# Design review: a nanobody against a Streptosporangiales N-acetyltransferase

Target sequence (the N-acetyltransferase, or possibly one domain of it): MELSVVDVPERSRYEVSADGTVIGFSAYHLIAEGVLALPHVEVESSFEGKGVASELMRRSLDQVRERGLKVVPICPFAQAFLERNPDYADLVHAG

Starting nanobody (VHH) sequence: ELQLVESGGGLVQAGGSLTVSCAASGDTSGIEGMGWSRQAPGKERELVAEIYKGGVIIYADTVKGRFTISRDNAKNTLYLQMNSLKPEDTAMYYCAALVMTPDDTFEYHWGQGTQVTVSG

The site on the target took in strand residues S12, R13, F25, A27, H29, I31, A37, H40, E42 and V72. It also included loop residues E10, R11, Y28, P39, I74, C75, A94 and G95, and helical P76 and Q79. Numbering runs sequentially along each chain and follows no antibody scheme.

Every structure and binding outcome here was computed, and none was measured. Each candidate was built on the best design up to that point, called the baseline, and compared with it.

## 1. Position 104

For predicted binding to the target, D to K at position 104 in CDR3 was beneficial. The starting nanobody could not be placed reliably on the target. With the edit, K104 formed a salt bridge with target E42, lay against F25 and E42, and made a backbone hydrogen bond to R13.

Lysine probably suited this spot because it offered a positive charge to the glutamate and a long aliphatic stem to the aromatic ring, whereas aspartate is short and negative. This candidate became the baseline.

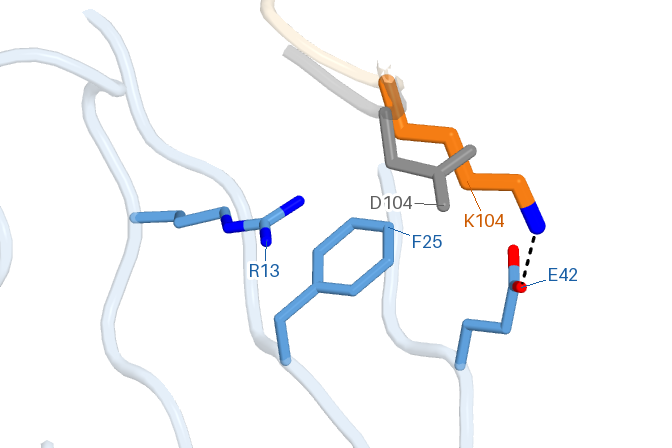
D to K at position 104, with the old side chain in gray, the new one in orange, and target R13, F25 and E42 in blue. Throughout, dashed lines are the polar contacts of just the one model drawn; the discussion ignores those that don't recur across predictions.

## 2. Position 52

With Y to L at position 52 in CDR2, the nanobody was predicted to bind far more weakly than the baseline. Y52 had hydrogen-bonded to target H29 and rested against H29 and I74, while the leucine variant had no dependable pose. Leucine kept the hydrophobic character but lacked the reach and flat face of the ring, which may have been needed here. Y52 was retained.

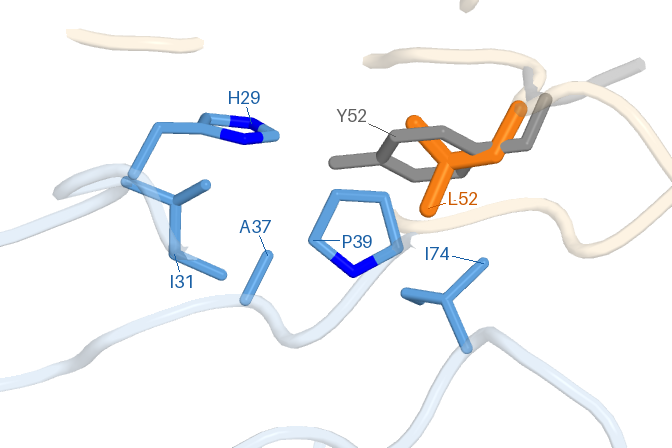
Y to L at position 52, laid onto the baseline pose beside target H29, P39 and I74.

## 3. Positions 104 and 106

Modelling K to Q at position 104 with F to T at position 106 suggested much poorer binding. No reliable complex emerged. Glutamine removed the charge that had paired with target E42, and threonine removed the ring that had covered target A27 and H40. Either CDR3 loss could have been responsible, and neither edit was kept.

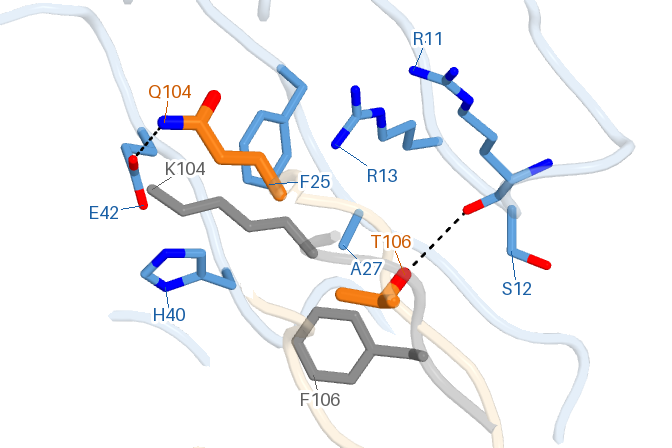
K to Q at position 104 and F to T at position 106, with target R13, F25, A27, H40 and E42.

## 4. Positions 106 and 108

Together, F to I at position 106 and Y to Q at position 108 improved predicted binding. I106 stayed against target A27 but no longer reached H40, which binder M100 now contacted. Y108 had packed against target H29 and hydrogen-bonded to it, whereas Q108 only grazed it. Binder Y52 also lost its hydrogen bond and packing with H29.

Shedding aromatic bulk may have let CDR3 settle more comfortably, although this candidate alone could not show which edit mattered. Both entered the baseline.

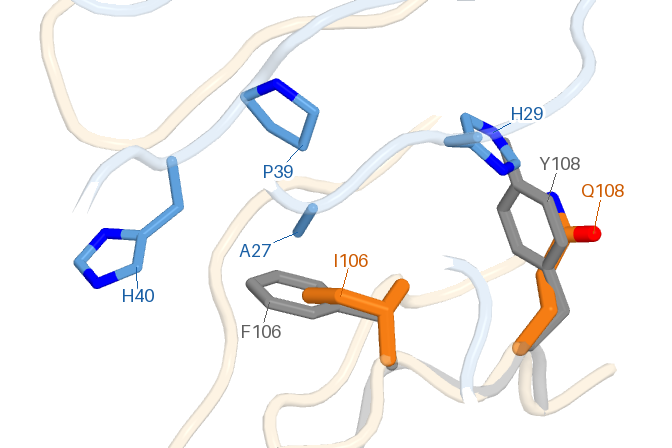
F to I at position 106 and Y to Q at position 108, with target A27, H29, P39 and H40.

## 5. Position 52

The candidate carrying Y to F at position 52 was expected to bind far more weakly than the baseline. The ring kept target I74 but moved from P39 to I31 and A37. CDR3 shifted too: binder I106 gained target H29 and P39, while K104 lost its backbone hydrogen bond to target R13 and T105 left target R11.

In this background, removing the hydroxyl appeared to disturb the seating of both loops. The edit was dropped.

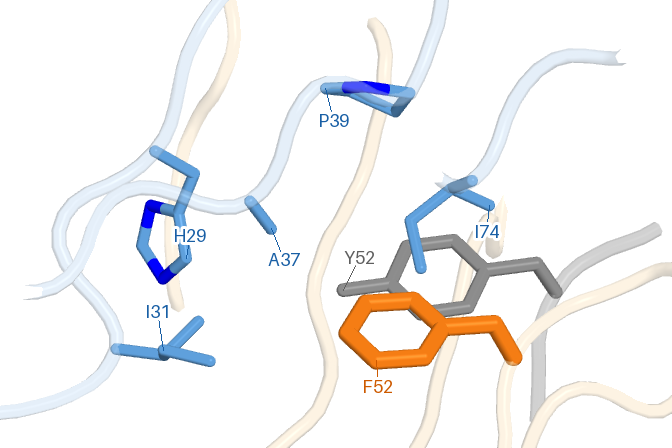
Y to F at position 52, among target I31, A37, P39 and I74.

## 6. Positions 105 and 106

Predictions for T to S at position 105 with I to K at position 106 pointed to much poorer binding. T105 had leaned on target R11 and I106 on target A27, but the variant could not be positioned with confidence. Serine lacked threonine's methyl group, and lysine brought a charge to a nonpolar contact. Either was a plausible cause, and the baseline stood.

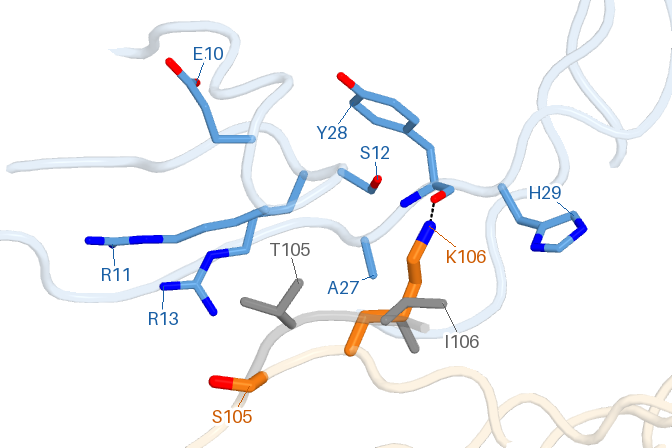
T to S at position 105 and I to K at position 106, with target R11, R13 and A27.

## 7. Position 108

For predicted binding, Q to Y at position 108 was very harmful. The restored tyrosine again packed against target H29 and hydrogen-bonded to it, and binder Y52 regained its own bond to H29. Meanwhile, binder T105 lost contact with target R11.

This reversal isolated position 108 and suggested that glutamine had contributed to the gain in candidate 4. The extra hydrogen bonds may have come at the price of a poorer overall fit. Q108 stayed.

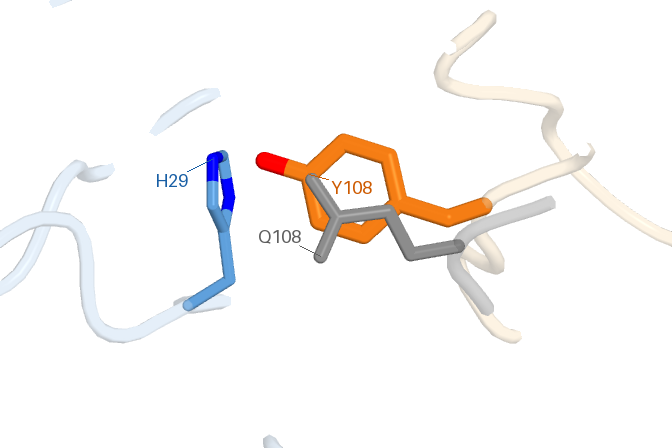
Q to Y at position 108, beside target H29.

## 8. Position 54

With G to N at position 54 in CDR2, the nanobody was predicted to bind more strongly than the baseline. Glycine had made no consistent contact, whereas asparagine hydrogen-bonded to the backbone of target I74. The short amide probably added a polar anchor on a target loop that binder Y52 already touched. N54 was carried forward.

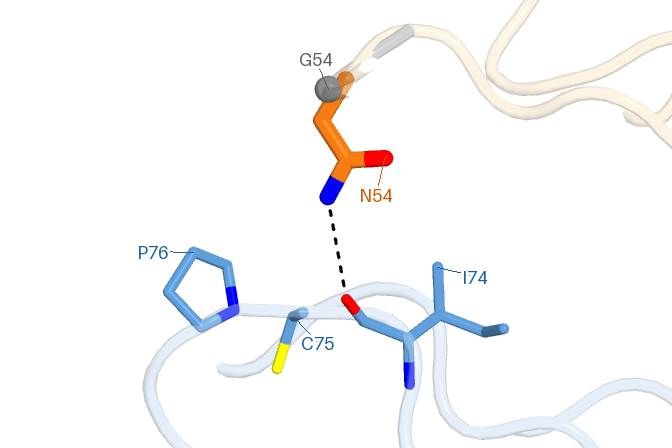
G to N at position 54, with target I74, C75 and P76.

## 9. Positions 105 and 106

Modelling T to D at position 105 with I to Y at position 106 suggested much poorer binding. D105 replaced threonine's packing against target R11 with a salt bridge, and Y106 reached target P39 as well as A27. These contacts looked favorable and did not explain the result. Neither edit was adopted.

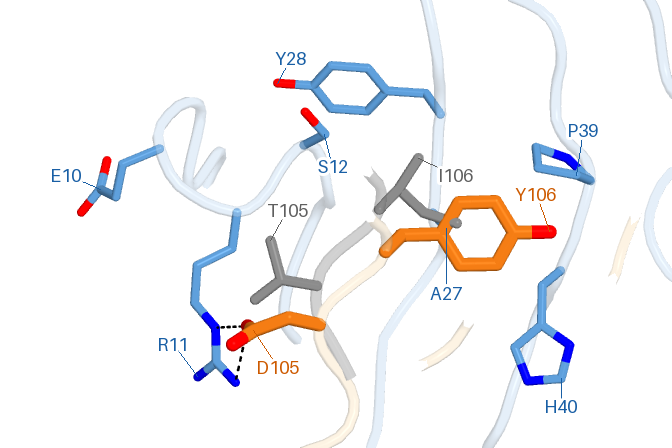
T to D at position 105 and I to Y at position 106, with target R11, A27 and P39.

## 10. Position 52

On the updated baseline, Y to L at position 52 was severely harmful to predicted binding. Y52 had been lying against target P39 and I74, and leucine again left the complex without a trustworthy pose. Since this baseline had no bond from Y52 to target H29, the loss of the ring's shape and size was a likelier explanation for both leucine results. The baseline was unchanged.

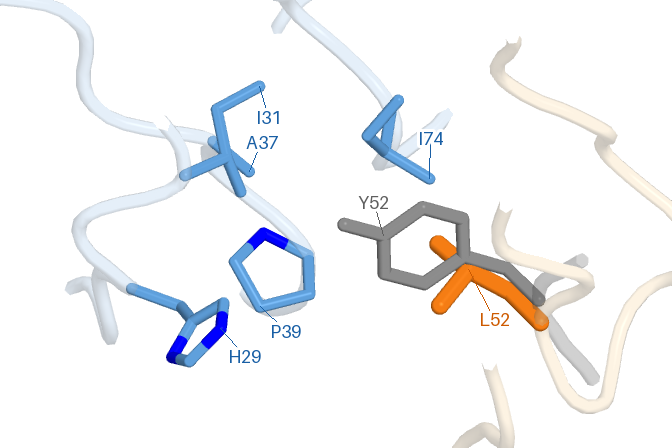
Y to L at position 52, with target H29, P39 and I74.

## 11. Position 58

The candidate with I to T at position 58 in CDR2 was expected to bind more weakly than the baseline. I58 had made a hydrophobic contact with target I31. Threonine gave that up and only brushed target V72 and I74, probably because it was too short and polar for this patch. I58 remained.

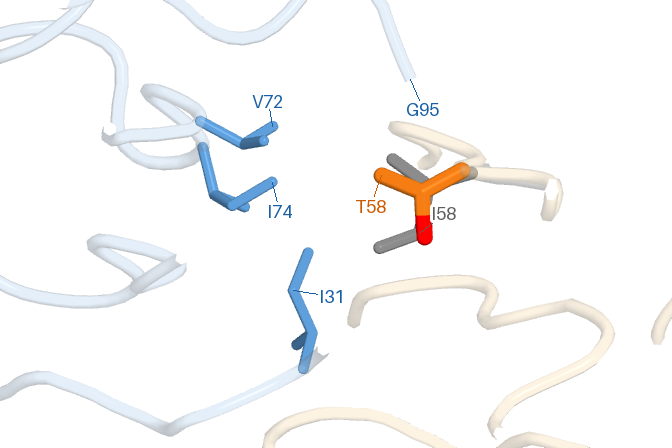
I to T at position 58, with target I31, V72 and I74.

## 12. Positions 100 and 105

Predictions for M to L at position 100 with T to Y at position 105 indicated poorer binding. In CDR3, M100 had spanned target F25 and H40, but leucine reached only H40. Y105 still lay against target R11, and binder I58 picked up target I74.

The shorter, branched leucine may have fitted less well than flexible methionine, though the added bulk at 105 could also have been the cause. Both edits were set aside.

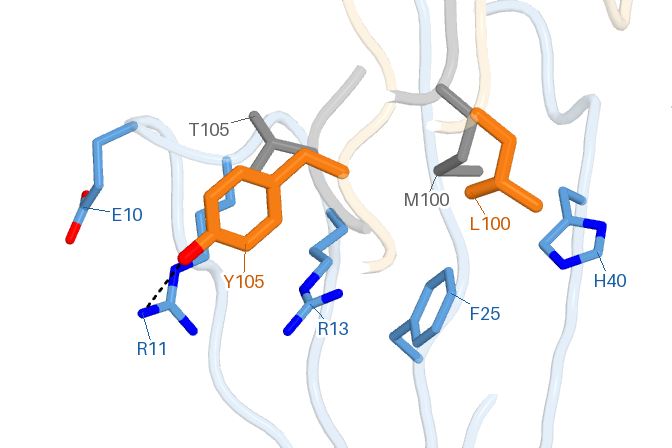
M to L at position 100 and T to Y at position 105, with target R11, F25 and H40.

## 13. Positions 50 and 105

For computed binding, E to S at position 50 with T to N at position 105 was very harmful. E50, in CDR2, had hydrogen-bonded to target H29, while the shorter serine found no lasting partner. N105 kept the packing against target R11 and added a hydrogen bond to it. Binder I58 slid from target I31 to V72 and I74.

Losing the bond to H29 may have loosened CDR2, but the edit at position 50 was never tested alone. Neither edit was kept.

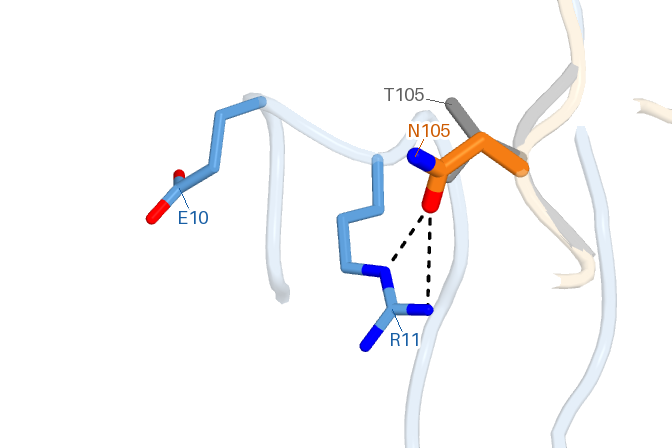
T to N at position 105, with target E10 and R11.

## 14. Position 52

With Y to M at position 52, the nanobody was predicted to bind far more weakly than the baseline. No convincing pose was obtained. As with leucine, a nonaromatic hydrophobic side chain seemed unable to replace a rigid ring against target P39 and I74. Tyrosine stayed.

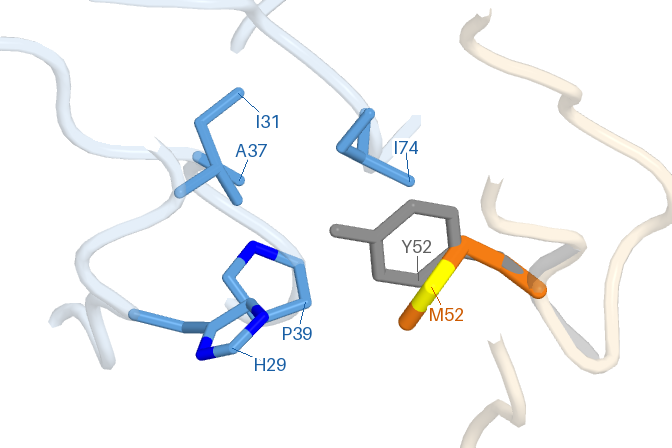
Y to M at position 52, laid onto the baseline pose near target A37, P39 and I74.

## 15. Position 52

Modelling Y to F at position 52 on this baseline suggested essentially unchanged binding. Phenylalanine met target P39 and I74 just as tyrosine had.

The same edit had carried a large predicted cost in candidate 5, and the two backgrounds differed only at position 54. The bond from binder N54 to the target backbone may have steadied CDR2 enough to make the hydroxyl dispensable. With no gain to adopt, the baseline kept Y52.

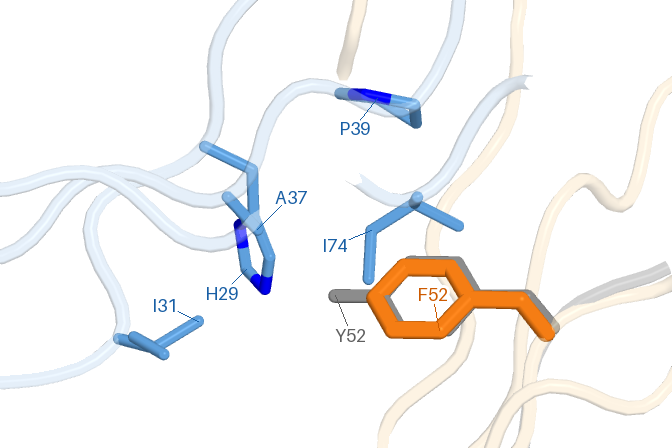
Y to F at position 52, with target H29, P39 and I74.

## 16. Positions 52 and 105

Combining Y to V at position 52 with T to Y at position 105 sharply reduced predicted binding. In the baseline, Y52 had met target P39 and I74, and T105 had met target R11. The variant had no reliable placement. Valine fitted the pattern of other nonaromatic residues at 52, but Y105 had also appeared in an unfavorable pair, so the blame could not be assigned. Both edits were dropped.

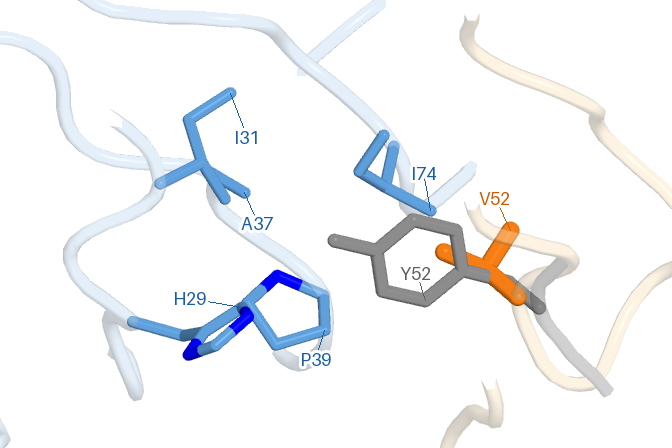
Y to V at position 52, laid onto the baseline pose beside target I31, P39 and I74.

## 17. Positions 98 and 106

The candidate with L to Y at position 98 and I to M at position 106 was expected to bind more weakly than the baseline. Both CDR3 positions kept their partners, Y98 against target H29 and M106 against target A27, and binder I58 gained target V72. The contacts offered no clear reason for the decline. The baseline stood.

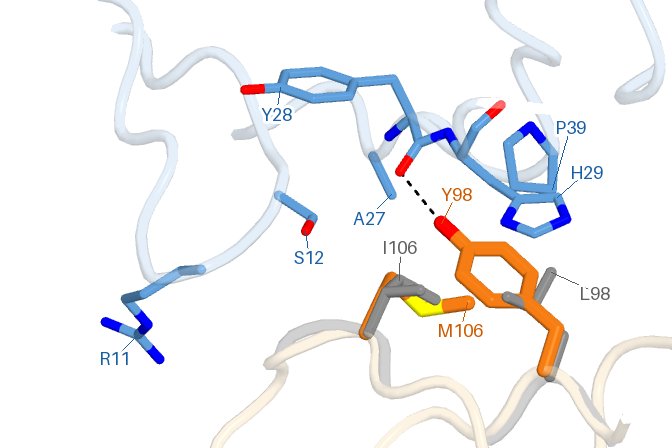
L to Y at position 98 and I to M at position 106, with target A27, Y28 and H29.

## 18. Positions 103 and 106

Predictions for D to E at position 103 with I to L at position 106 suggested better binding. D103 had skimmed target R11 and R13, and E103 skimmed only R13. Where I106 had packed against target A27, L106 made glancing contacts with R11, S12, A27, Y28, H29 and P39.

Leucine branches farther from the backbone and may have sat more easily on this surface, but such light contacts did not settle which edit helped. Both were kept.

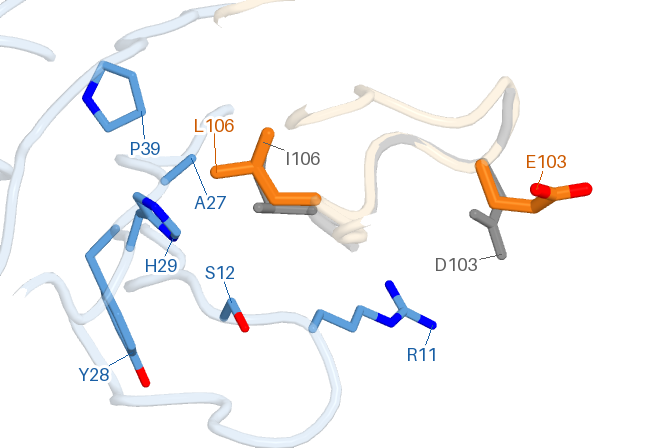
D to E at position 103 and I to L at position 106, with target R11, S12, A27, Y28, H29 and P39.

## The best design

Candidate 18 ranked highest, with far better predicted binding than the start. It differed from the start in carrying N54, E103, K104, L106 and Q108. Its interface was modelled with confidence and extended to the framework, where binder L47 lay against target I31 and binder K64 hydrogen-bonded to the backbone of target G95.

Final nanobody sequence: ELQLVESGGGLVQAGGSLTVSCAASGDTSGIEGMGWSRQAPGKERELVAEIYKNGVIIYADTVKGRFTISRDNAKNTLYLQMNSLKPEDTAMYYCAALVMTPEKTLEQHWGQGTQVTVSG

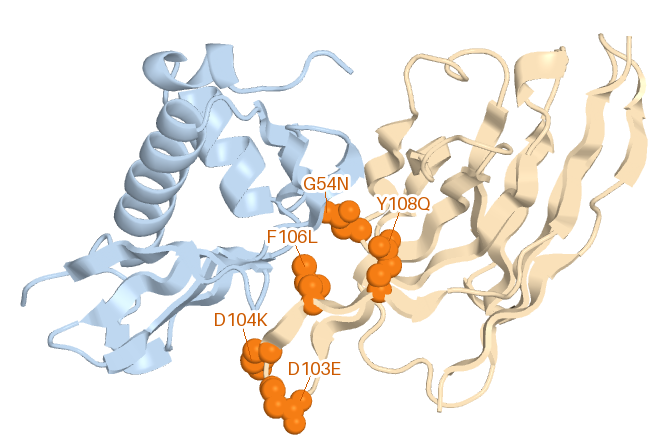
The whole final complex, with the target in pale blue, the binder in pale orange, and side chains that differ from the start as orange spheres.

## What this target wants from a binder

In CDR2, the predictions favored an aromatic ring at 52 against target P39 and I74. Tyrosine was the safer choice, since phenylalanine matched it only with N54 present. They also favored asparagine at 54 for the backbone of target I74, and hydrophobic isoleucine at 58 for target I31. Binder E50, bonded to target H29, appeared worth keeping, though that evidence came from a paired edit.

In CDR3, they favored a long, positive side chain at 104, by target E42 and F25, and glutamine over tyrosine at 108. Paired edits gave more tentative support to L98 against target H29, M100 against target H40, T105 against target R11, and a medium-sized aliphatic residue at 106, best as leucine alongside E103.

The clearest choices to avoid were a nonaromatic residue at 52, threonine at 58, aspartate at 104 and tyrosine at 108. Every pair that replaced T105 or put threonine, lysine or tyrosine at 106 also lowered predicted binding. Extra polar contacts were no guarantee, as candidates that gained hydrogen bonds or a salt bridge to target H29 or R11 were still predicted to bind much more weakly.